# Shaping a minibinder against filamentous hemagglutinin

The target is filamentous hemagglutinin from Pseudomonas, possibly a single domain of it.

Target sequence: MPRIDVVSLVGSAVPAELRSDGLMACWLLMVDGQPKAGPFASRDAALACQAVWMLSNIARPEGDSLLA

Starting minibinder: SKEEKKEVLKELKELAKILEKETDKSYSKEEVKQVAEVAKEVMSDWSDSQLFKIVNYIKEIISKLSKEEKRVMLLAIQGLILFVERQIEAMN

Co-folded model of the target and the binder:
């Protein structure tokens, strides 16, 4: 199971496009230390994407069975 | 098949209705689109049986989720709905 994390970016770490819209924080989806989705203006969107990514690993065809 | 994807979509919509009532939450189109893009990235080559696995798993856990987790799951399901709708549209 890959490590799937939601991390916050604040202040100057927020991309300029989002800062110009007045956002002082955003979120990234990190998979095994690599940014795979984002930036999100909504924490719930980042968490929902985390959930989707986790669900995708439960149903993988490689026989990697994770009993719930 | 197109028929199986429509059944997945029906199941996802039923789950979303349950969570909408329980959470009284509404998400923007932009939020839903972002989630659908992630679903596309990780599930685009999936079979219909894999999609049904996701539906069945959600059904098993949904009653165990906190209210905050239910709100997040609602958005996840709405993104999956959009993803499956786009798959069906691509088959026309």
């Amino acid at each position: 199971m890959p490590r799937i994390d939601v991390v916050s970016l604040v202040g100057s770490a927020v991309p300029a496009e989002l800062r110009s819209d007045g956002l002082m924080a955003c979120w990234l989806l990190m998979v095994d230390g690599q940014p795979k989705a984002g930036p999100f203006a909504s924490r719930d969107a980042a968490l929902a994407c985390q959930a989707v990514w986790m669900l995708s690993n439960i149903a993988r065809p490689e026989g990697d069975s994770l009993l719930a | 098949s197109k028929e199986e994807k429509k059944e997945v979509l029906k199941e996802l919509k039923e789950l979303a209705k349950i969570l909408e009532k329980e959470t009284d939450k509404s998400y923007s189109k932009e939020e839903v689109k972002q989630v659908a893009e992630v679903a596309k990235e990780v599930m685009s080559d999936w079979s219909d049986s894999q999609l049904f696995k996701i539906v069945n798993y959600i059904k098993e856990i949904i009653s165990k989720l906190s209210k905050e987790e239910k709100r997040v799951m609602l958005l996840a399901i709405q993104g999956l709905i959009l993803f499956v709708e786009r798959q069906i549209e691509a088959m026309n």

All structures here are predicted, and every shift in binding is a computational model's judgment of them, not a measurement.

## Around target D44, A48 and A59

The first variant changes K to H at position 25, in a binder loop where lysine only grazes target D44. Predicted affinity holds steady, and the starting design remains the current lead. Histidine is just as peripheral, and a salt bridge appearing between binder R71 and target D44 brings no evident benefit.

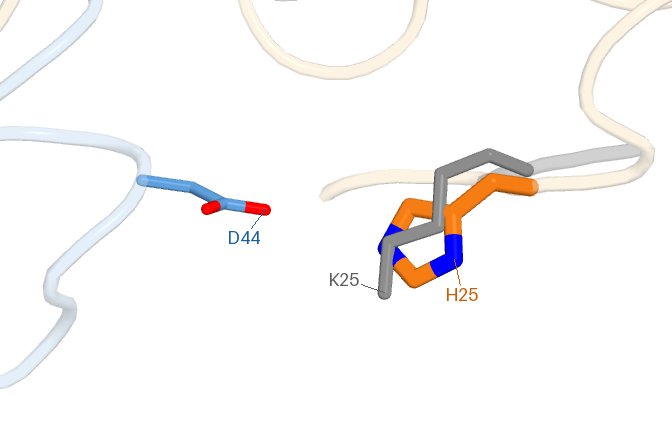
K to H at position 25, with the old side chain in gray, the new one in orange and target D44 in blue. Here and below, any dashes link polar atoms that lie close in one sampled model; the text counts only contacts that most of the models share.

Next comes A to V at position 76, in binder helix 4, where alanine rests on target A48. The score rates the two alike, so alanine stays. Valine meets the same residue, suggesting that a little more bulk fits here but adds little.

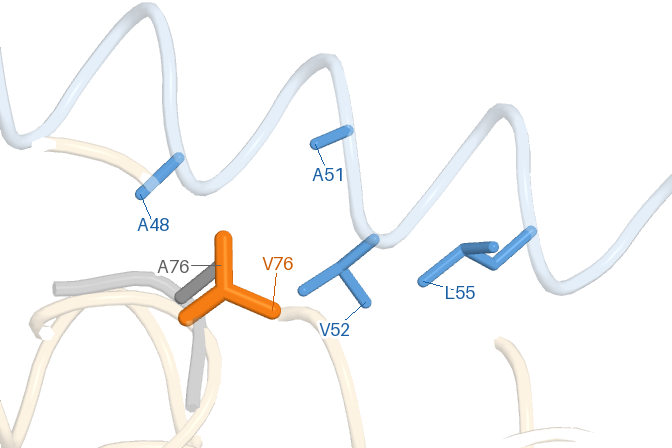
A to V at position 76, near target A48, A51, V52 and L55.

Three changes arrive together: S to G at position 1, E to K at position 3 and K to R at position 53. Only K53, in binder helix 3, has a steady partner, target A59. Predicted affinity rises, and this variant becomes the current lead. Arginine keeps that contact and hydrogen bonds to the backbone of target R60, while the other two positions stay off the interface. The bond may contribute, but no change is tested alone.

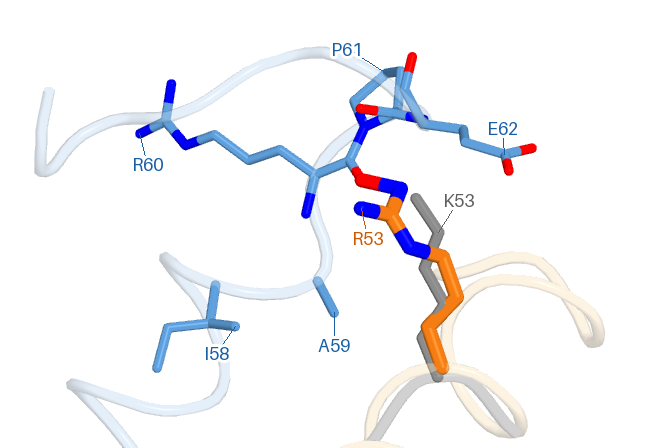
K to R at position 53, beside target residues I58 to E62.

## Binder helices 2 and 3 along the target helix

This variant combines A to E at position 39, M to Q at position 43 and Y to N at position 57. The alanine skims target V52, the methionine covers target V52 and S56, and the tyrosine lies against target L55 and I58. Predicted affinity falls sharply. Glutamate now presses on target V52, while glutamine and asparagine largely let go. Placing a charge against a nonpolar surface while removing its hydrophobic cover is a plausible cause.

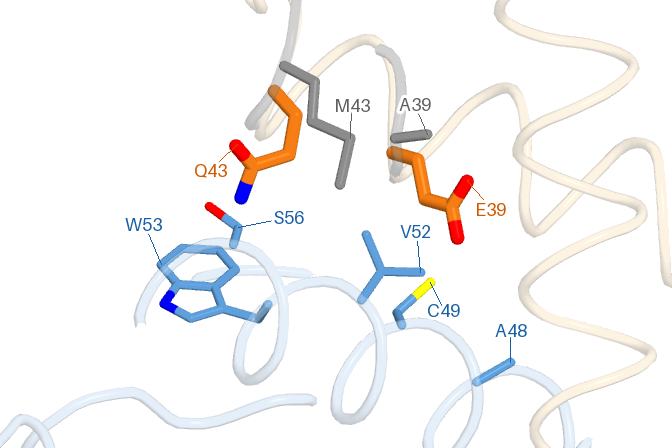
M to Q at position 43 and A to E at position 39 near target V52 and S56, with the old binder laid onto the new pose.

Changing R to Q at position 53 replaces the arginine that touches target A59 and bonds to the target R60 backbone. It is expected to make little difference, and arginine is retained. Glutamine keeps the packing without the bond, so that bond alone probably does not explain the earlier gain.

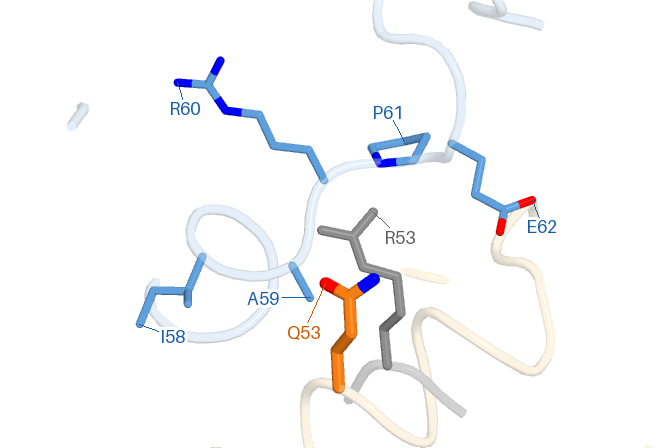
R to Q at position 53, near target A59 and R60.

With Y to H at position 57, a smaller ring replaces the one lying on target L55 and I58. By the score, this ties with the current lead, which stays. Histidine holds only target I58, so this position's contact with target L55 appears dispensable.

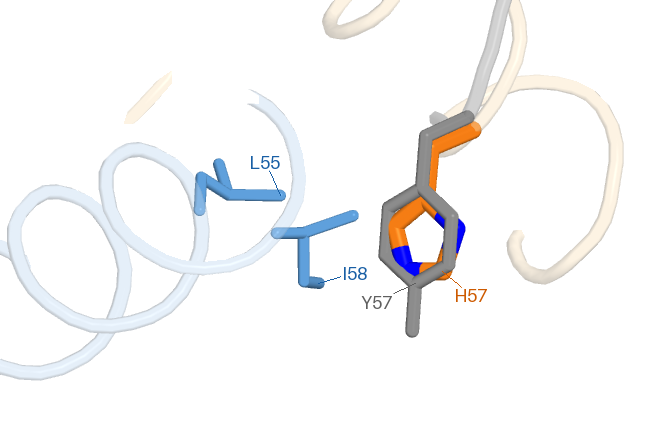
Y to H at position 57, beside target L55 and I58.

## The two ends of the target helix

The next variant makes E to L at position 31, V to I at position 35 and L to M at position 75. The glutamate hydrogen bonds to target S42 and touches A45, the valine meets target A48 and C49, and the leucine spans target D44, A45 and A48. The combination is expected to hurt. Isoleucine keeps valine's partners, but binder L31 cannot make the side-chain hydrogen bond, and methionine reaches only target D44. Binder Y27 also loses its bond to target D44, so weakened polar anchoring may be responsible.

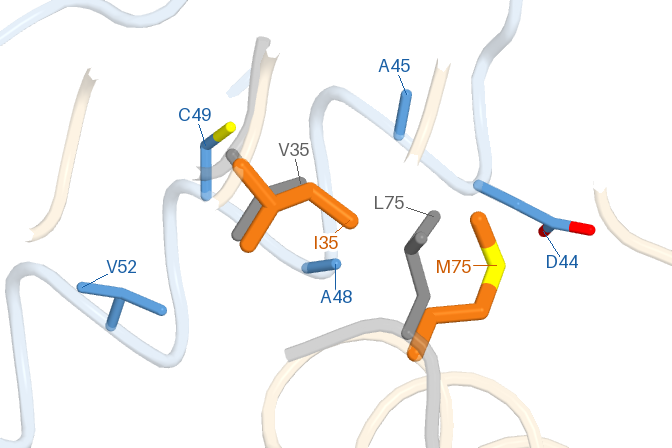
V to I at position 35 and L to M at position 75, near target D44, A45, A48 and C49.

Another set is Q to R at position 34, Q to I at position 50 and L to F at position 75. Binder Q34 rests on target F40, binder Q50 brushes target A59, and the leucine covers target D44, A45 and A48. The variant is inferior by the score. Arginine adds a bond to the target P39 backbone, isoleucine settles on target A59, and phenylalanine keeps leucine's partners. However, binder E31 and E41 lose packing, which may outweigh the local gains.

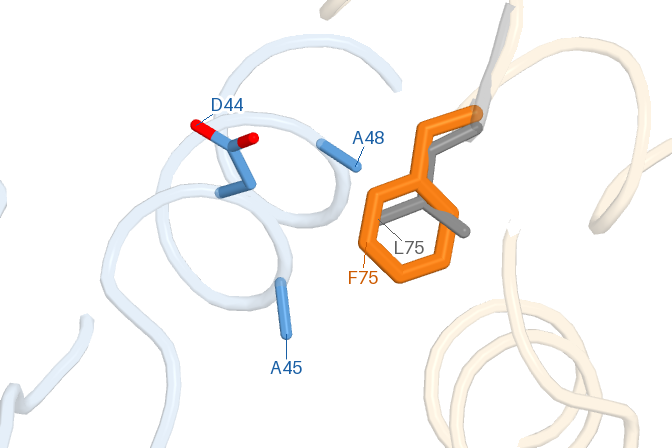
L to F at position 75, against target D44, A45 and A48.

Now consider V to A at position 42, W to L at position 46 and R to E at position 71. The valine contacts target W53 and S56, the loop tryptophan contacts target S56 and A59, and the arginine has no steady partner. Predicted affinity is about level, so none is adopted. Target R60 gains packing from the leucine, a backbone hydrogen bond from the alanine and a salt bridge from binder D45. Meanwhile binder E71 sits near target D44, where repulsion between like charges could offset those gains.

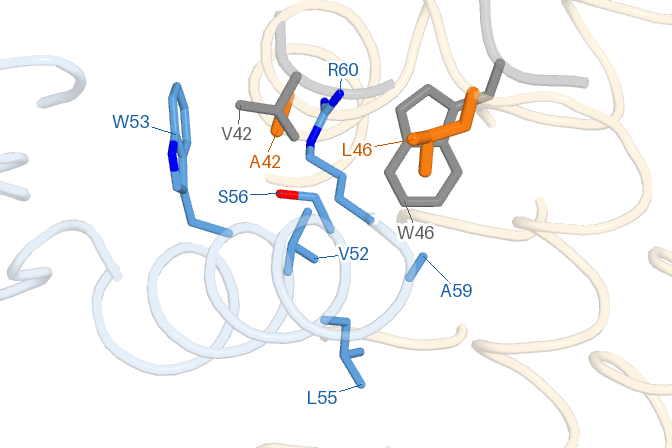
V to A at position 42 and W to L at position 46, near target W53, S56, A59 and R60.

Larger side chains enter with V to L at position 35, V to Y at position 42 and R to W at position 53. The originals touch target A48 and C49, target W53 and S56, and target A59 and R60, respectively. By the score, the result is far inferior. Leucine adds target A45, tyrosine keeps only target W53, and tryptophan lies on target I58 and A59. Binder E31 and V38 lose some of their former packing, suggesting that the bulk shifts how helix 2 sits.

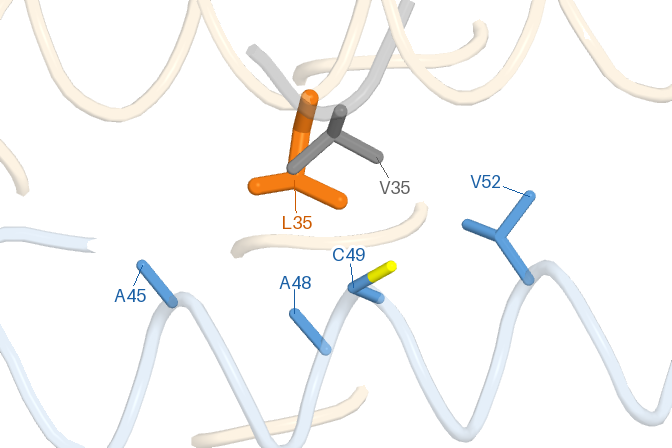
V to L at position 35, near target A45, A48, C49 and V52.

The following variant joins M to Q at position 43, I to F at position 54 and Y to F at position 57. The methionine lies on target V52 and S56, while the other two share target L55 and reach target A59 and I58, respectively. Predicted affinity falls. Both phenylalanines hold only target L55, and glutamine scarcely reaches target R60. Thinner coverage of the target helix is a possible cause, though no single change can be blamed.

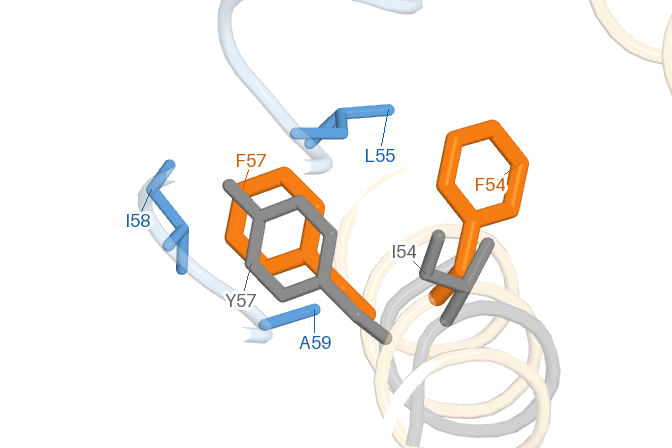
I to F at position 54 and Y to F at position 57, beside target L55, I58 and A59.

Tried alone, L to F at position 75 replaces the leucine over target D44, A45 and A48. This change is expected to hurt. The ring touches the same residues, but binder Y27 loses its hold on target D44, and binder E31 no longer packs against target S42. The larger ring probably displaces these neighbors, and a salt bridge from binder R71 to target D44 does not compensate.

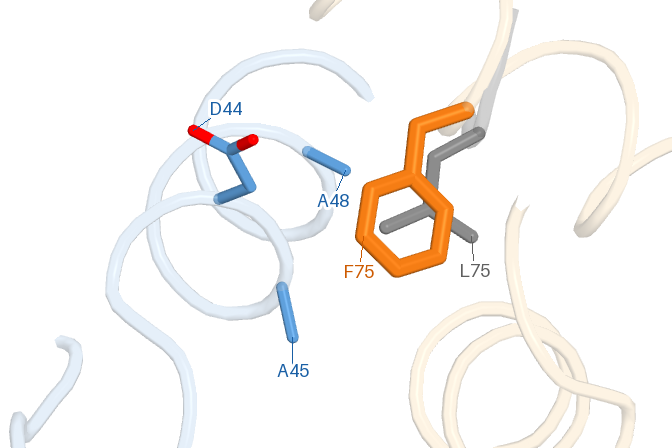
L to F at position 75, with target D44, A45 and A48.

Next are K to S at position 25, E to W at position 41 and Q to S at position 50. The glutamate leans on target W53, while the lysine and glutamine lightly touch target D44 and A59, respectively. The score finds this variant inferior. Binder S25 has no steady partner, but tryptophan adds target K36 and binder S50 bonds to the target A59 backbone. These contacts do not explain the decline.

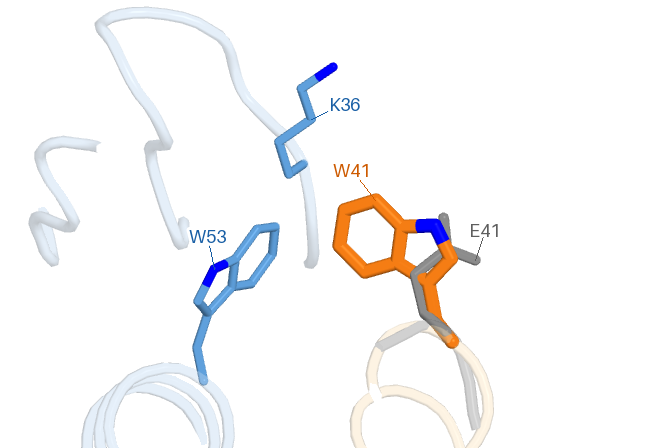
E to W at position 41, beside target K36 and W53.

## The surface from target C49 to R60

A single change, A to L at position 39, enlarges a helix 2 residue that just reaches target V52. Predicted affinity falls. Leucine now sits against that valine, but binder M43 loses it, and binder V35 and E41 lose target A48 and W53, respectively. As with glutamate earlier, a larger residue here may wedge the helices apart.

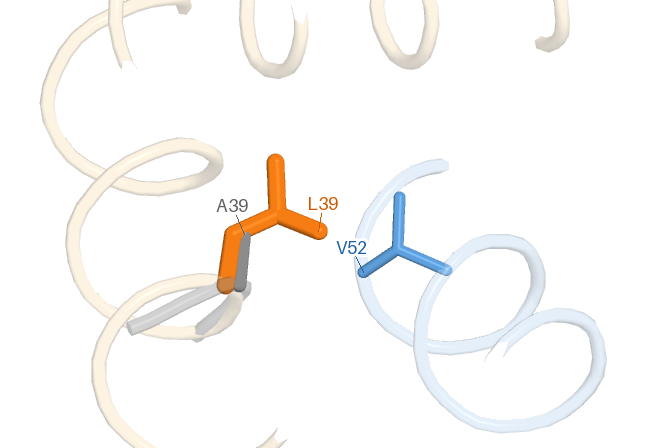
A to L at position 39, facing target V52.

Its neighbor changes from V to W at position 38, where valine contacts target C49 and W53. The variant is inferior by the score. Tryptophan additionally reaches target L29, K36, A37 and V52 and bonds to the target C49 backbone. Yet binder E31, E41 and V42 all lose packing, so the ring seems to gain its contacts at the expense of the rest of helix 2.

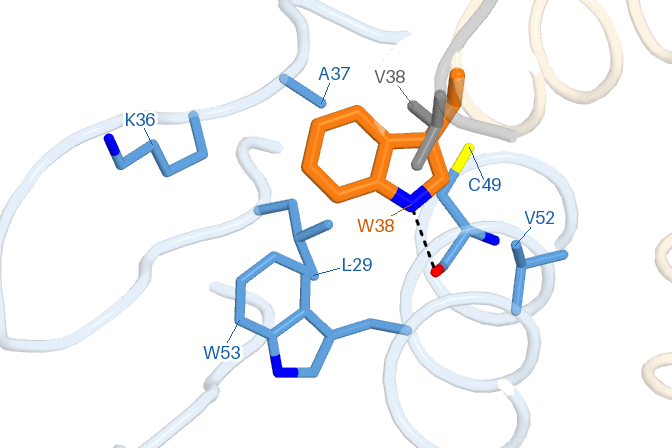
V to W at position 38, among target L29, K36, A37, C49, V52 and W53.

Another variant brings V to A at position 42, M to Q at position 43 and I to V at position 58. Between them, the old residues cover target V52, W53, L55 and S56. Predicted affinity barely moves, and the current lead stands. Alanine keeps target W53, while the other two mostly withdraw. Binder W46 moves onto target V52, perhaps compensating, although it also does so in the inferior variant carrying binder Q43, F54 and F57. Methionine is evidently not indispensable.

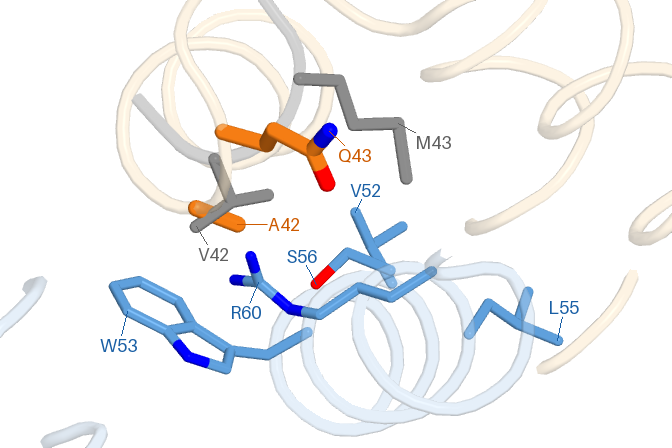
V to A at position 42 and M to Q at position 43, near target V52, W53, S56 and R60.

Within helix 2 come V to M at position 35, V to A at position 38 and E to Q at position 41, whose original side chains line target A48, C49 and W53. Together they are expected to hurt. Methionine spreads to target A45 and V52, and glutamine bonds to the target K36 backbone, but alanine makes only faint contact and binder E31 loses packing. Extra bulk on one turn and a gap on the next may seat the helix unevenly.

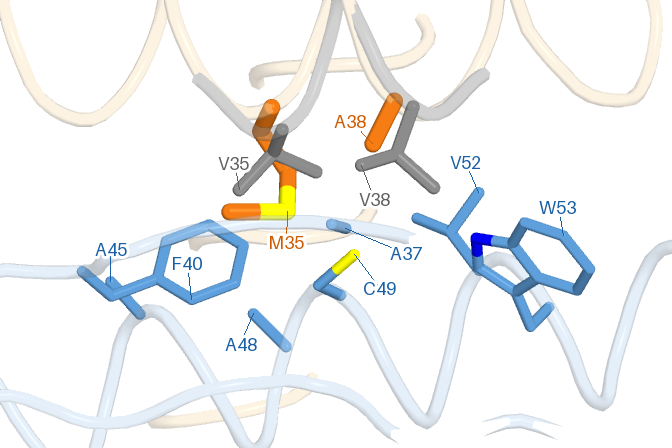
V to M at position 35 and V to A at position 38, near target A45, A48, C49, V52 and W53.

The next combination is V to M at position 38, Q to F at position 50 and Y to W at position 57. The valine meets target C49 and W53, the glutamine grazes target A59, and the tyrosine covers target L55 and I58. Predicted affinity falls. Methionine and phenylalanine reach more of the target, and tryptophan keeps tyrosine's partners. Binder E31 and E41 again lose packing, hinting that helix 2 is disturbed.

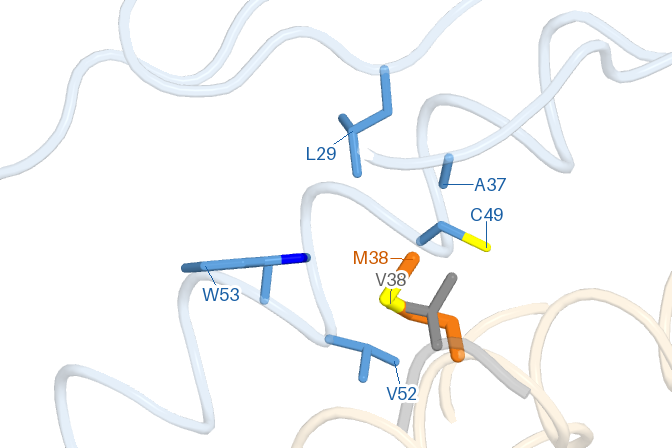
V to M at position 38, near target A37, C49, V52 and W53.

On its own, W to L at position 46 replaces the loop tryptophan lying on target S56 and A59. The variant is superior by the score and becomes the current lead. Leucine rests against target R60, binder D45 forms a salt bridge with that arginine, and binder Q50 bonds to the target A59 backbone, although binder E41 leaves target W53. The smaller side chain probably lets the loop engage target R60. This suggests that its earlier companions, binder A42 and E71, masked the benefit.

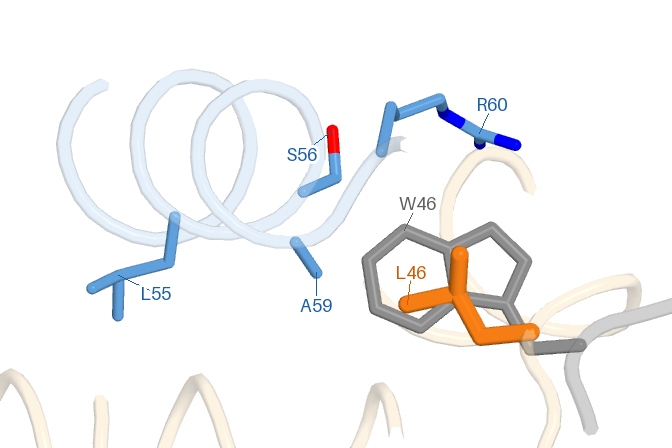
W to L at position 46, near target S56, A59 and R60.

## The whole interface

The best design overall is: GKKEKKEVLKELKELAKILEKETDKSYSKEEVKQVAEVAKEVMSDLSDSQLFRIVNYIKEIISKLSKEEKRVMLLAIQGLILFVERQIEAMN

It carries S to G at position 1, E to K at position 3, W to L at position 46 and K to R at position 53. Its predicted affinity is far above that of the starting design, and its interface is modelled with confidence.

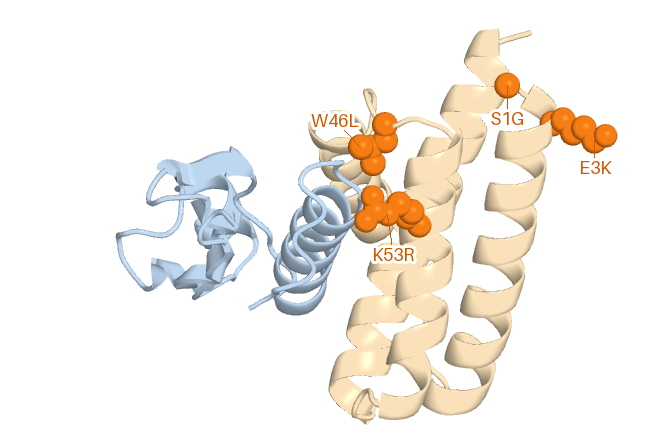
The final complex, with the target in pale blue, the binder in pale orange and side chains that differ from the start as orange spheres.

The predictions favor a closely fitted nonpolar surface along the target helix. Binder V35, V38, V42, M43, V72, L75, A76 and L80 cover the region around target A48, C49, V52 and W53, while binder I54, Y57 and I58 gather around target L55. Alanine is preferred at binder position 39, valine at 38 and leucine at 75. Valine also looks best at 35, though its replacements are only tried in combinations. Binder positions 42, 43, 53, 57, 58 and 76 tolerate some substitution.

Polar contacts frame this surface. At one end, binder Y27, E31 and E68 pair with target D44, S42 and R43, respectively. At the other, the predictions favor leucine at binder position 46, with binder D45 bridging to target R60 and binder Q50 and R53 bonding to the nearby target backbone.

They disfavor extra bulk at binder positions 38, 39 and 75, and probably at 35. An acidic residue facing target V52 or D44 is also suspect. Against this target, a side chain that gains contacts while its neighbors lose theirs usually lowers predicted affinity.